Antibody Fv variants against an actinomycete glutaredoxin

The target is a glutaredoxin from Actinomycetes, a member of a family of small thiol redox proteins. The site spans part of its β-sheet and the adjoining helices and loops.

Target sequence: MDHQVLLLTRAGCGLCATAAATLDALAAELGMRWESVDVDIAAEGGQPALRAEYGDRLPVVLLDGVEHSYWEVDEAQLRKDLS

Starting Fv: VH: EVQLVESGGGLVQPGGSLRLSCAASGFTINNKIMNWVRQAPGKGLEWVGEILRIAPIETTHYAESVKGRFTISRDDSKNSLYLQMNSLKTEDTAVYYCARFNLLVIRSSGGEKRFDPWGQGTTVTVSS VL: DIVMTQTPLSLSVTPGQPASISCKSSQSLVYEDRHHGFNWVLQKPGQSPQRLIYEASNRSSGVPDRFSGSGSGTDFTLKISRVEAEDVGVYYCMQRRGNTTFGQGTKLEIK

Predicted structure:
Amino acid sequence: MDHQVLLLTRAGCGLCATAAATLDALAAELGMRWESVDVDIAAEGGQPALRAEYGDRLPVVLLDGVEHSYWEVDEAQLRKDLS
Amino acid sequence: EVQLVESGGGLVQPGGSLRLSCAASGFTINNKIMNWVRQAPGKGLEWVGEILRIAPIETTHYAESVKGRFTISRDDSKNSLYLQMNSLKTEDTAVYYCARFNLLVIRSSGGEKRFDPWGQGTTVTVSS
Amino acid sequence: DIVMTQTPLSLSVTPGQPASISCKSSQSLVYEDRHHGFNWVLQKPGQSPQRLIYEASNRSSGVPDRFSGSGSGTDFTLKISRVEAEDVGVYYCMQRRGNTTFGQGTKLEIK
Repeated sequence: MDHQVLLLTRAGCGLCATAAATLDALAAELGMRWESVDVDIAAEGGQPALRAEYGDRLPVVLLDGVEHSYWEVDEAQLRKDLS
Repeated sequence: EVQLVESGGGLVQPGGSLRLSCAASGFTINNKIMNWVRQAPGKGLEWVGEILRIAPIETTHYAESVKGRFTISRDDSKNSLYLQMNSLKTEDTAVYYCARFNLLVIRSSGGEKRFDPWGQGTTVTVSS
Repeated sequence: DIVMTQTPLSLSVTPGQPASISCKSSQSLVYEDRHHGFNWVLQKPGQSPQRLIYEASNRSSGVPDRFSGSGSGTDFTLKISRVEAEDVGVYYCMQRRGNTTFGQGTKLEIK
């Protein structure tokens, strides 16, 4: 089963940009897929709970719907969990 | 391949209960908005409800026509979605589909944003 | 709930001719700059529904380029430049800005 990597973000978030760059590099290296969701956009589109839960510690990396890390990508652990 | 397969439909009397299942394969249902949509004979599509779970968050929303009578749930170990239908009425007679409508994704490493799969449907008939 | 109104509810089209379907929403479906909570869905005879167009104008994978979506705000249009026999079915607009709602459907038939 392919793993699902989701990055929760906010506009204007420097740490989020850094996390995305790390995930891009991992995706290129490992062939894994990842997606991002902006918590403010999700809230306006009917899903405010993501902002309520995660908005004070963005970015958040979720692996298969479970929080994996926040503020940064835990690259070593993510590599291990994806293998 | 990505698939959704519904089961559990059948004939039930008004006031009765029925539980529908939807088995997902090719993806995990976590962090996806999973939906039930129904279609009465000869009629259009009607949204029934949705569930999103990203632990610890779980949100559900229901159409007014089913609120209080229907409950959407899921089982991570079986990668499955359920619709518990209680206090059934003849107007609940329909084909029931499960469907994935993703969160609005602002970035995807794969370029193409989405495939929104629908199942093949399971028929519920509420009749005396 | 956001009401979605389709016109026409039925179309009969000669093969090779264009078709156009309109959908109007009771509220704007634009949010956060230019995102549209608006899709087109096709249900072919005897089949489950499938998405054709997402975010008002983007074709889903495998959808022929004779299908195009346009519109913004409250007014949306699906066009088929040259109708083929495989295009028969019922077309629904749907919104995802709030709790999902569908239009009434437009039945497309070959004349």

Binder residues carry the prefix H: (heavy chain) or L: (light chain), target residues have none, and numbering is sequential along each chain. All structures and binding effects described here come from computation rather than measurement. Each round is compared with the baseline, the best design so far.

Round 1 makes the substitution H:N30H in CDR-H1, and predicted binding is essentially unchanged. H:Asn30 hydrogen-bonds to the backbone of Asp64 and rests against Gly65, whereas histidine lies against Gln4 and Asp64. The exchange appears roughly even, and the starting design remains the baseline.

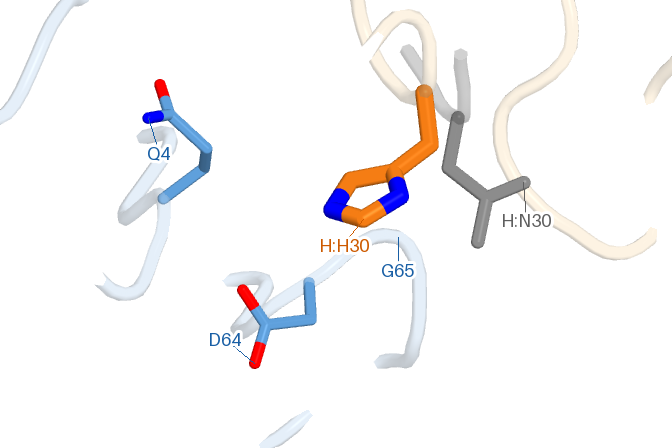
H:N30H near Gln4, Asp64 and Gly65, with the old side chain gray, the new one orange and target residues blue. Each close-up shows one of several predicted models, with close polar atoms joined by dashes; the text goes by what most predictions agree on, which may be fewer bonds.

In round 2, H:F27I in CDR-H1 is expected to enhance affinity. Phenylalanine only grazes Gln4 and isoleucine only grazes Asp2, so direct contacts do not explain the gain. Nearby, H:Asn31 shifts from Leu6 to Asp64 and Gly65, and H:Lys32 trades its Glu35 salt bridge for contact with Gln4, suggesting that the loop settles differently. The substitution is carried forward.

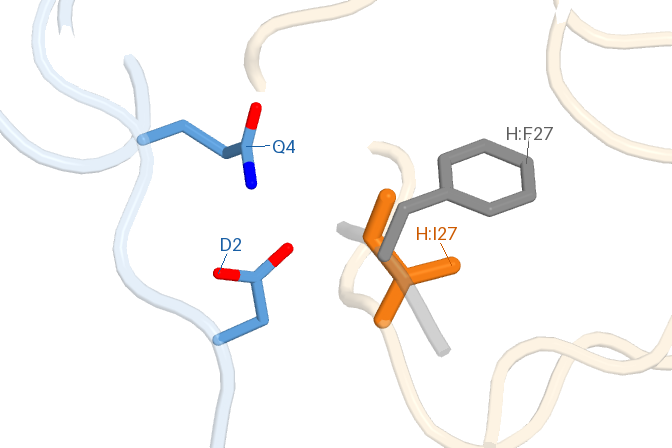
H:F27I with target Asp2 and Gln4.

Round 3 tests H:R107L in CDR-H3, and predicted binding is greatly reduced. H:Arg107 forms a salt bridge with Asp24, lies against Trp34 and pairs its backbone with that of Ser36. Leucine preserves the Trp34 and Ser36 contacts but offers the carboxylate no partner, the likely source of the penalty. Arginine stays.

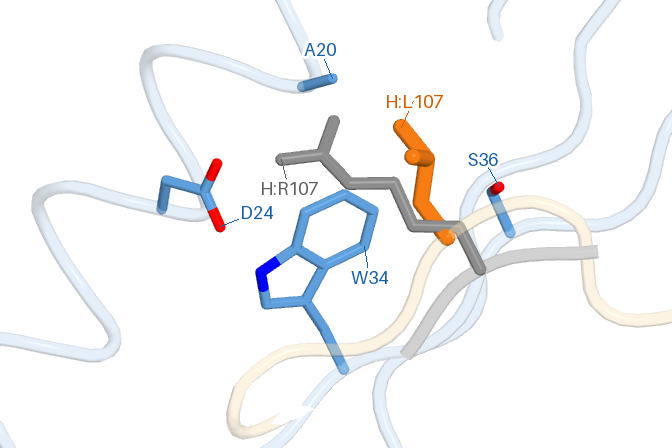
H:R107L with target Ala20, Asp24, Trp34 and Ser36.

Round 4 combines H:N31Y in CDR-H1 with L:R97L in CDR-L3 and ranks far worse. Tyrosine exchanges the Asp64 and Gly65 contacts for Gln4, Leu6 and a hydrogen bond to Glu35, while leucine removes the salt bridge from L:Arg97 to Glu44. The lost charge pair is a plausible cause, although the effects are not separated. Neither substitution is kept.

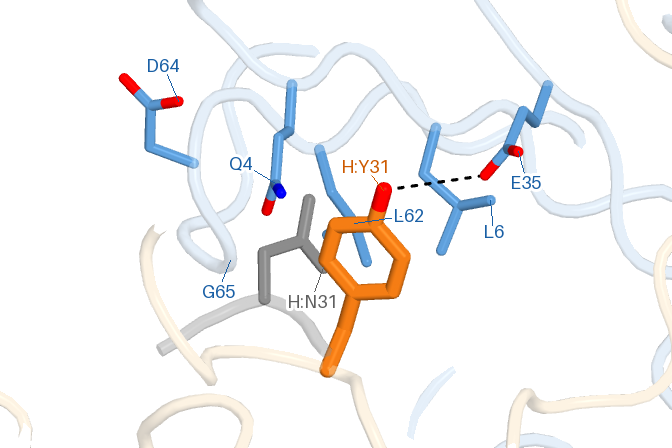
H:N31Y with target Gln4, Leu6, Glu35, Leu62, Asp64 and Gly65.

In round 5, H:V105I in CDR-H3 is expected to reduce affinity. Both β-branched side chains sit against Glu35, and the small contact shifts elsewhere offer no clear explanation. The baseline stands.

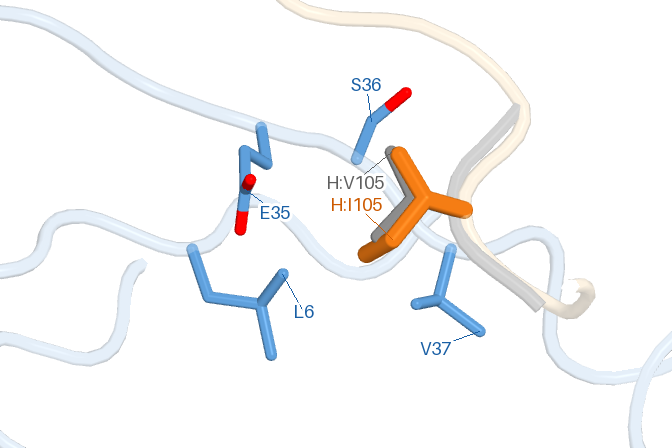
H:V105I with target Leu6, Glu35, Ser36 and Val37.

Round 6 introduces H:R107G, which ranks far worse. Glycine maintains backbone pairing with Ser36 but gives up both the Asp24 salt bridge and the contact with Trp34. Backbone bonding alone seems insufficient in this baseline, and arginine is retained.

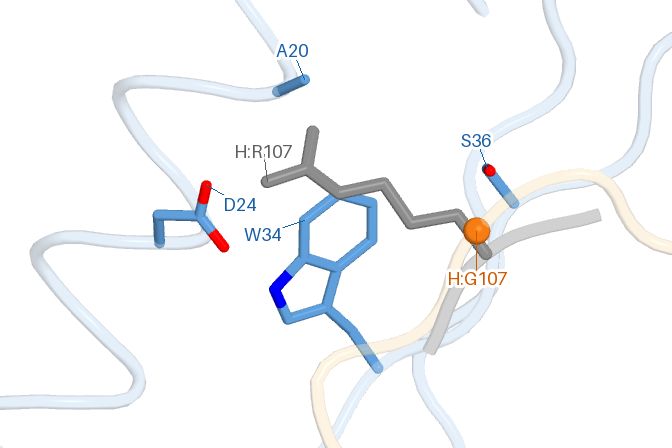
H:R107G with target Ala20, Asp24, Trp34 and Ser36.

Round 7 joins H:L52F and H:P56R in CDR-H2 with H:E112Y in CDR-H3, and predicted binding is reduced. Phenylalanine keeps leucine's contact with Gln47 and adds Leu50, and tyrosine reaches Arg33 where glutamate had no stable partner. Arginine, however, loses proline's contact with Glu53, and the flanking H:Ala55 and H:Ile57 release Tyr54. A disturbed CDR-H2 may outweigh the added packing, and the set is dropped.

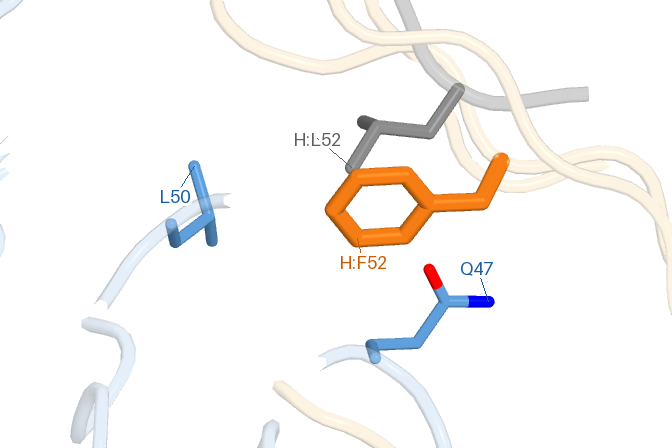
H:L52F with target Gln47 and Leu50.

Round 8 makes H:V105L and H:R107Y in CDR-H3 with L:G37F in CDR-L1, and predicted binding is improved. H:Leu105 stays against Glu35. H:Tyr107 replaces the Asp24 salt bridge with a hydrogen bond while preserving the Trp34 and Ser36 contacts. L:Phe37 covers Ile41, Glu44 and Gly45, where glycine made no lasting contact, and the salt bridge from H:Lys32 to Glu35 returns. The new aromatic packing may help, but no single substitution can be credited. All three enter the baseline.

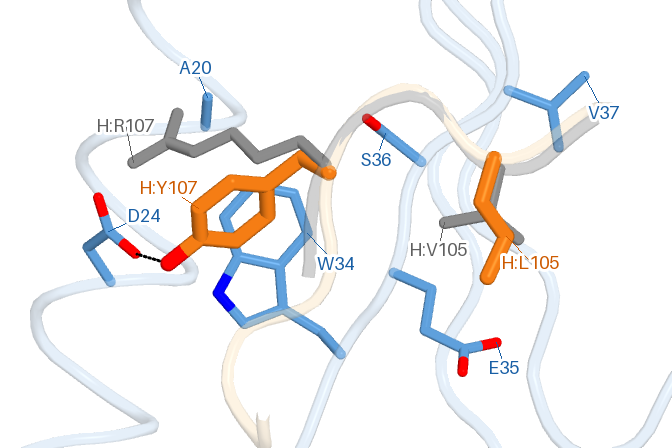
H:R107Y and H:V105L with target Asp24, Trp34, Glu35 and Ser36.

In round 9, H:T59V in CDR-H2, L:R34Y in CDR-L1 and L:R97E in CDR-L3 are together expected to reduce affinity sharply. Valine lacks the hydroxyl with which threonine can bond to Gln47. Tyrosine still meets Ile41 but forfeits the Asp38 salt bridge, and L:Glu97 places a negative charge beside Glu44, formerly arginine's partner. Each change plausibly worsens the match to this polar, acidic surface, and none is kept.

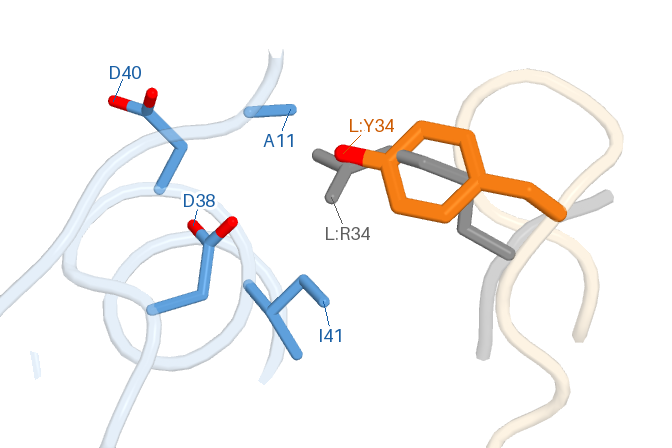
L:R34Y with target Ala11, Asp38, Asp40 and Ile41.

Round 10 tests H:Y107L, and the variant ranks worse. Backbone pairing with Ser36 persists, but the Asp24 hydrogen bond and the Trp34 contact disappear. As in round 3, an aliphatic side chain seems a poor replacement for a longer one with a polar tip. Tyrosine stays.

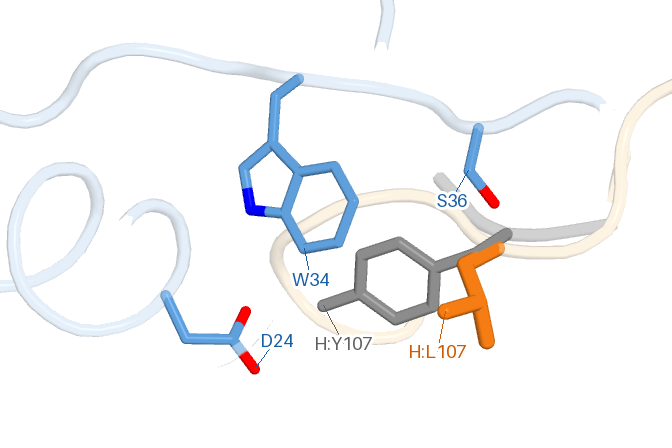
H:Y107L with target Asp24, Trp34 and Ser36.

Round 11 makes H:P56R alone, leaving predicted binding about the same. The contact with Glu53 is again lost, as is the hydrogen bond from the H:Ala55 backbone to Tyr54, so these appear to contribute little. This points toward the other substitutions as the cost in round 7, although the baseline differs. Proline is retained.

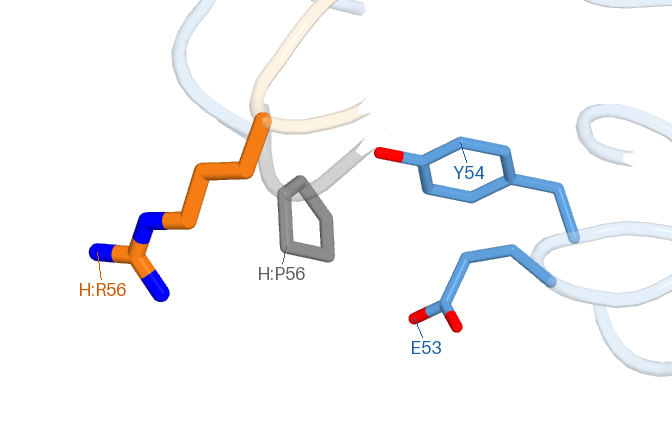
H:P56R with target Glu53 and Tyr54.

Round 12 pairs H:L104F with H:Y107G in CDR-H3, and predicted binding is essentially unchanged. H:Leu104 touches Val37, Ala42 and Gln47; phenylalanine leaves Val37 and adds Ile41 and Gly45. Glycine loses Asp24 and Trp34 but still pairs with Ser36. Given glycine's cost in round 6, the larger ring may be offsetting a loss, though it is not tested alone. The baseline stands.

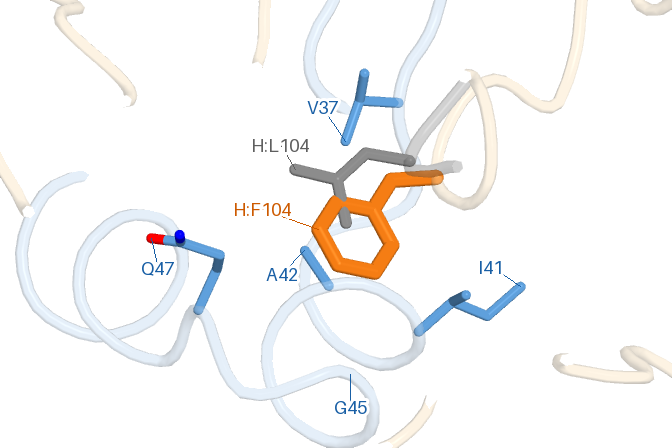
H:L104F with target Val37, Ile41, Ala42, Gly45 and Gln47.

In round 13, H:A55G in CDR-H2 and L:R96T in CDR-L3 together rank better. Glycine gives up alanine's backbone hydrogen bonds to Tyr54 and Gly65, and threonine merely brushes Gly45, whose backbone the arginine bonded. These losses do not explain the gain. Elsewhere, H:Ile54 reaches Leu6, H:Ile106 reaches Thr9 and H:Ser108 meets Glu35 while some other contacts lapse, so the loops may seat more favorably. Both substitutions are carried forward.

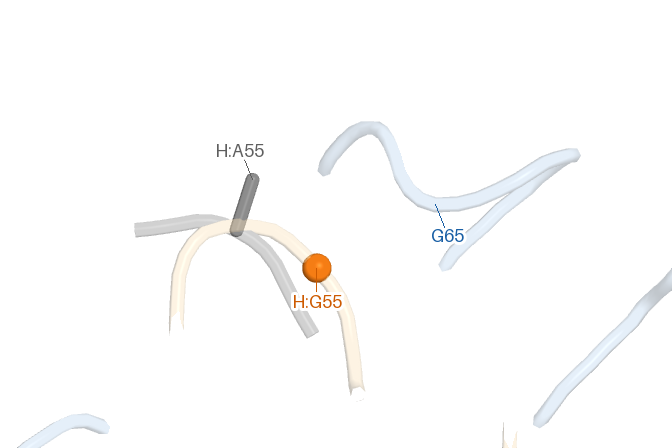
H:A55G with target Gly65.

Round 14 introduces L:Y31F and L:R34Q in CDR-L1, with no appreciable change in predicted binding. Phenylalanine covers Asp40, Ile41 and Glu44 as tyrosine does, suggesting that the hydroxyl is dispensable. Glutamine keeps Ile41 but loses Ala11 and the Asp38 salt bridge, hinting that this bridge is not the main loss in round 9. Neither is adopted.

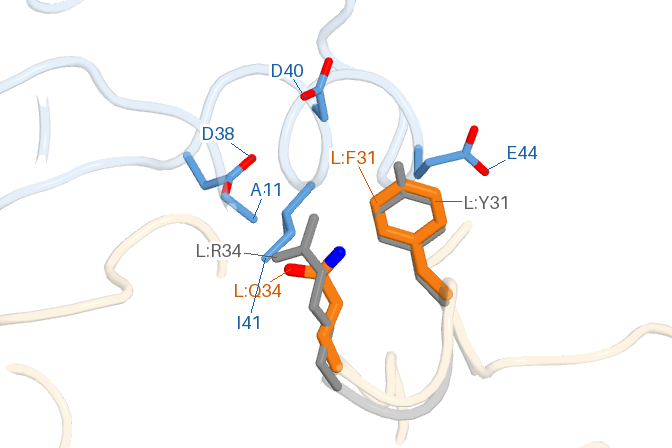
L:Y31F and L:R34Q with target Ala11, Asp38, Asp40, Ile41 and Glu44.

Round 15 combines H:L52F, H:L104Y and H:E112Y, and predicted binding is reduced. H:Phe52 again adds Leu50. H:Tyr104 leaves Val37, keeps Ala42, gains Ile41 and Gln47, and bonds to the Gly45 backbone. H:Tyr112 removes a negative charge near Glu35 but finds no stable partner. These contacts do not account for the decline, though H:L52F and H:E112Y also occur in round 7, making either or both suspect. The set is dropped.

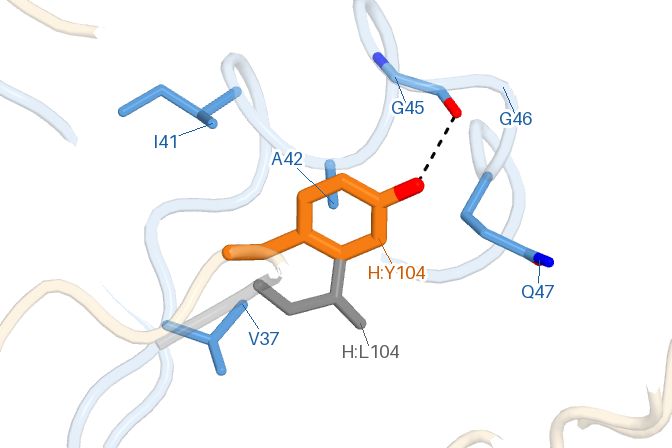
H:L104Y with target Val37, Ile41, Ala42, Gly45 and Gln47.

The best design overall is the round 13 variant, carrying H:F27I, H:A55G, H:V105L, H:R107Y, L:G37F and L:R96T. It ranks far better than the start, and its interface is predicted with confidence.

Final Fv: VH: EVQLVESGGGLVQPGGSLRLSCAASGITINNKIMNWVRQAPGKGLEWVGEILRIGPIETTHYAESVKGRFTISRDDSKNSLYLQMNSLKTEDTAVYYCARFNLLLIYSSGGEKRFDPWGQGTTVTVSS VL: DIVMTQTPLSLSVTPGQPASISCKSSQSLVYEDRHHFFNWVLQKPGQSPQRLIYEASNRSSGVPDRFSGSGSGTDFTLKISRVEAEDVGVYYCMQTRGNTTFGQGTKLEIK

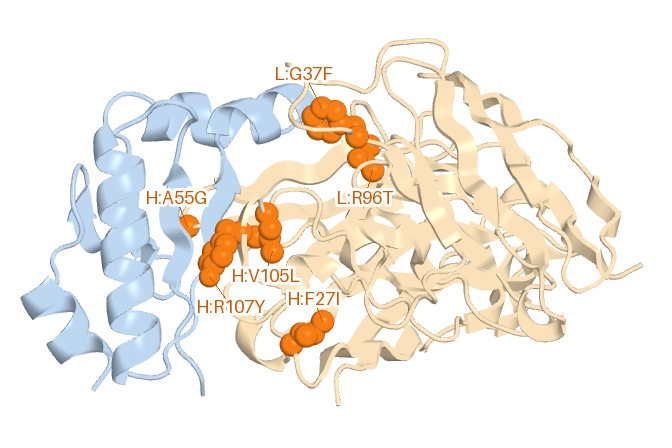
The final complex, with the target pale blue, the binder pale orange and side chains that differ from the start as orange spheres.

The predictions favor a binder whose CDR-H3 backbone pairs with the target strand at Trp34 and Ser36, with hydrophobic side chains at H:104 to H:106. The clearest preference is at H:107, for a residue such as tyrosine or arginine that lies against Trp34 and donates a hydrogen bond to Asp24. Combined substitutions suggest, less directly, aromatic rings at L:31 and L:37 over Ile41, a positive charge at L:97 facing Glu44, and a hydrogen-bonding group at H:59 for Gln47. The favored design also has isoleucine at H:27 and, as a pair, small residues at H:55 and L:96, all at the fringe of the interface.

The predictions disfavor leucine or an uncompensated glycine at H:107, isoleucine at H:105, combinations that remove or reverse the charge at L:97, and those that pair phenylalanine at H:52 with tyrosine at H:112. On this surface, added bulk and extra contacts do not by themselves ensure better predicted binding.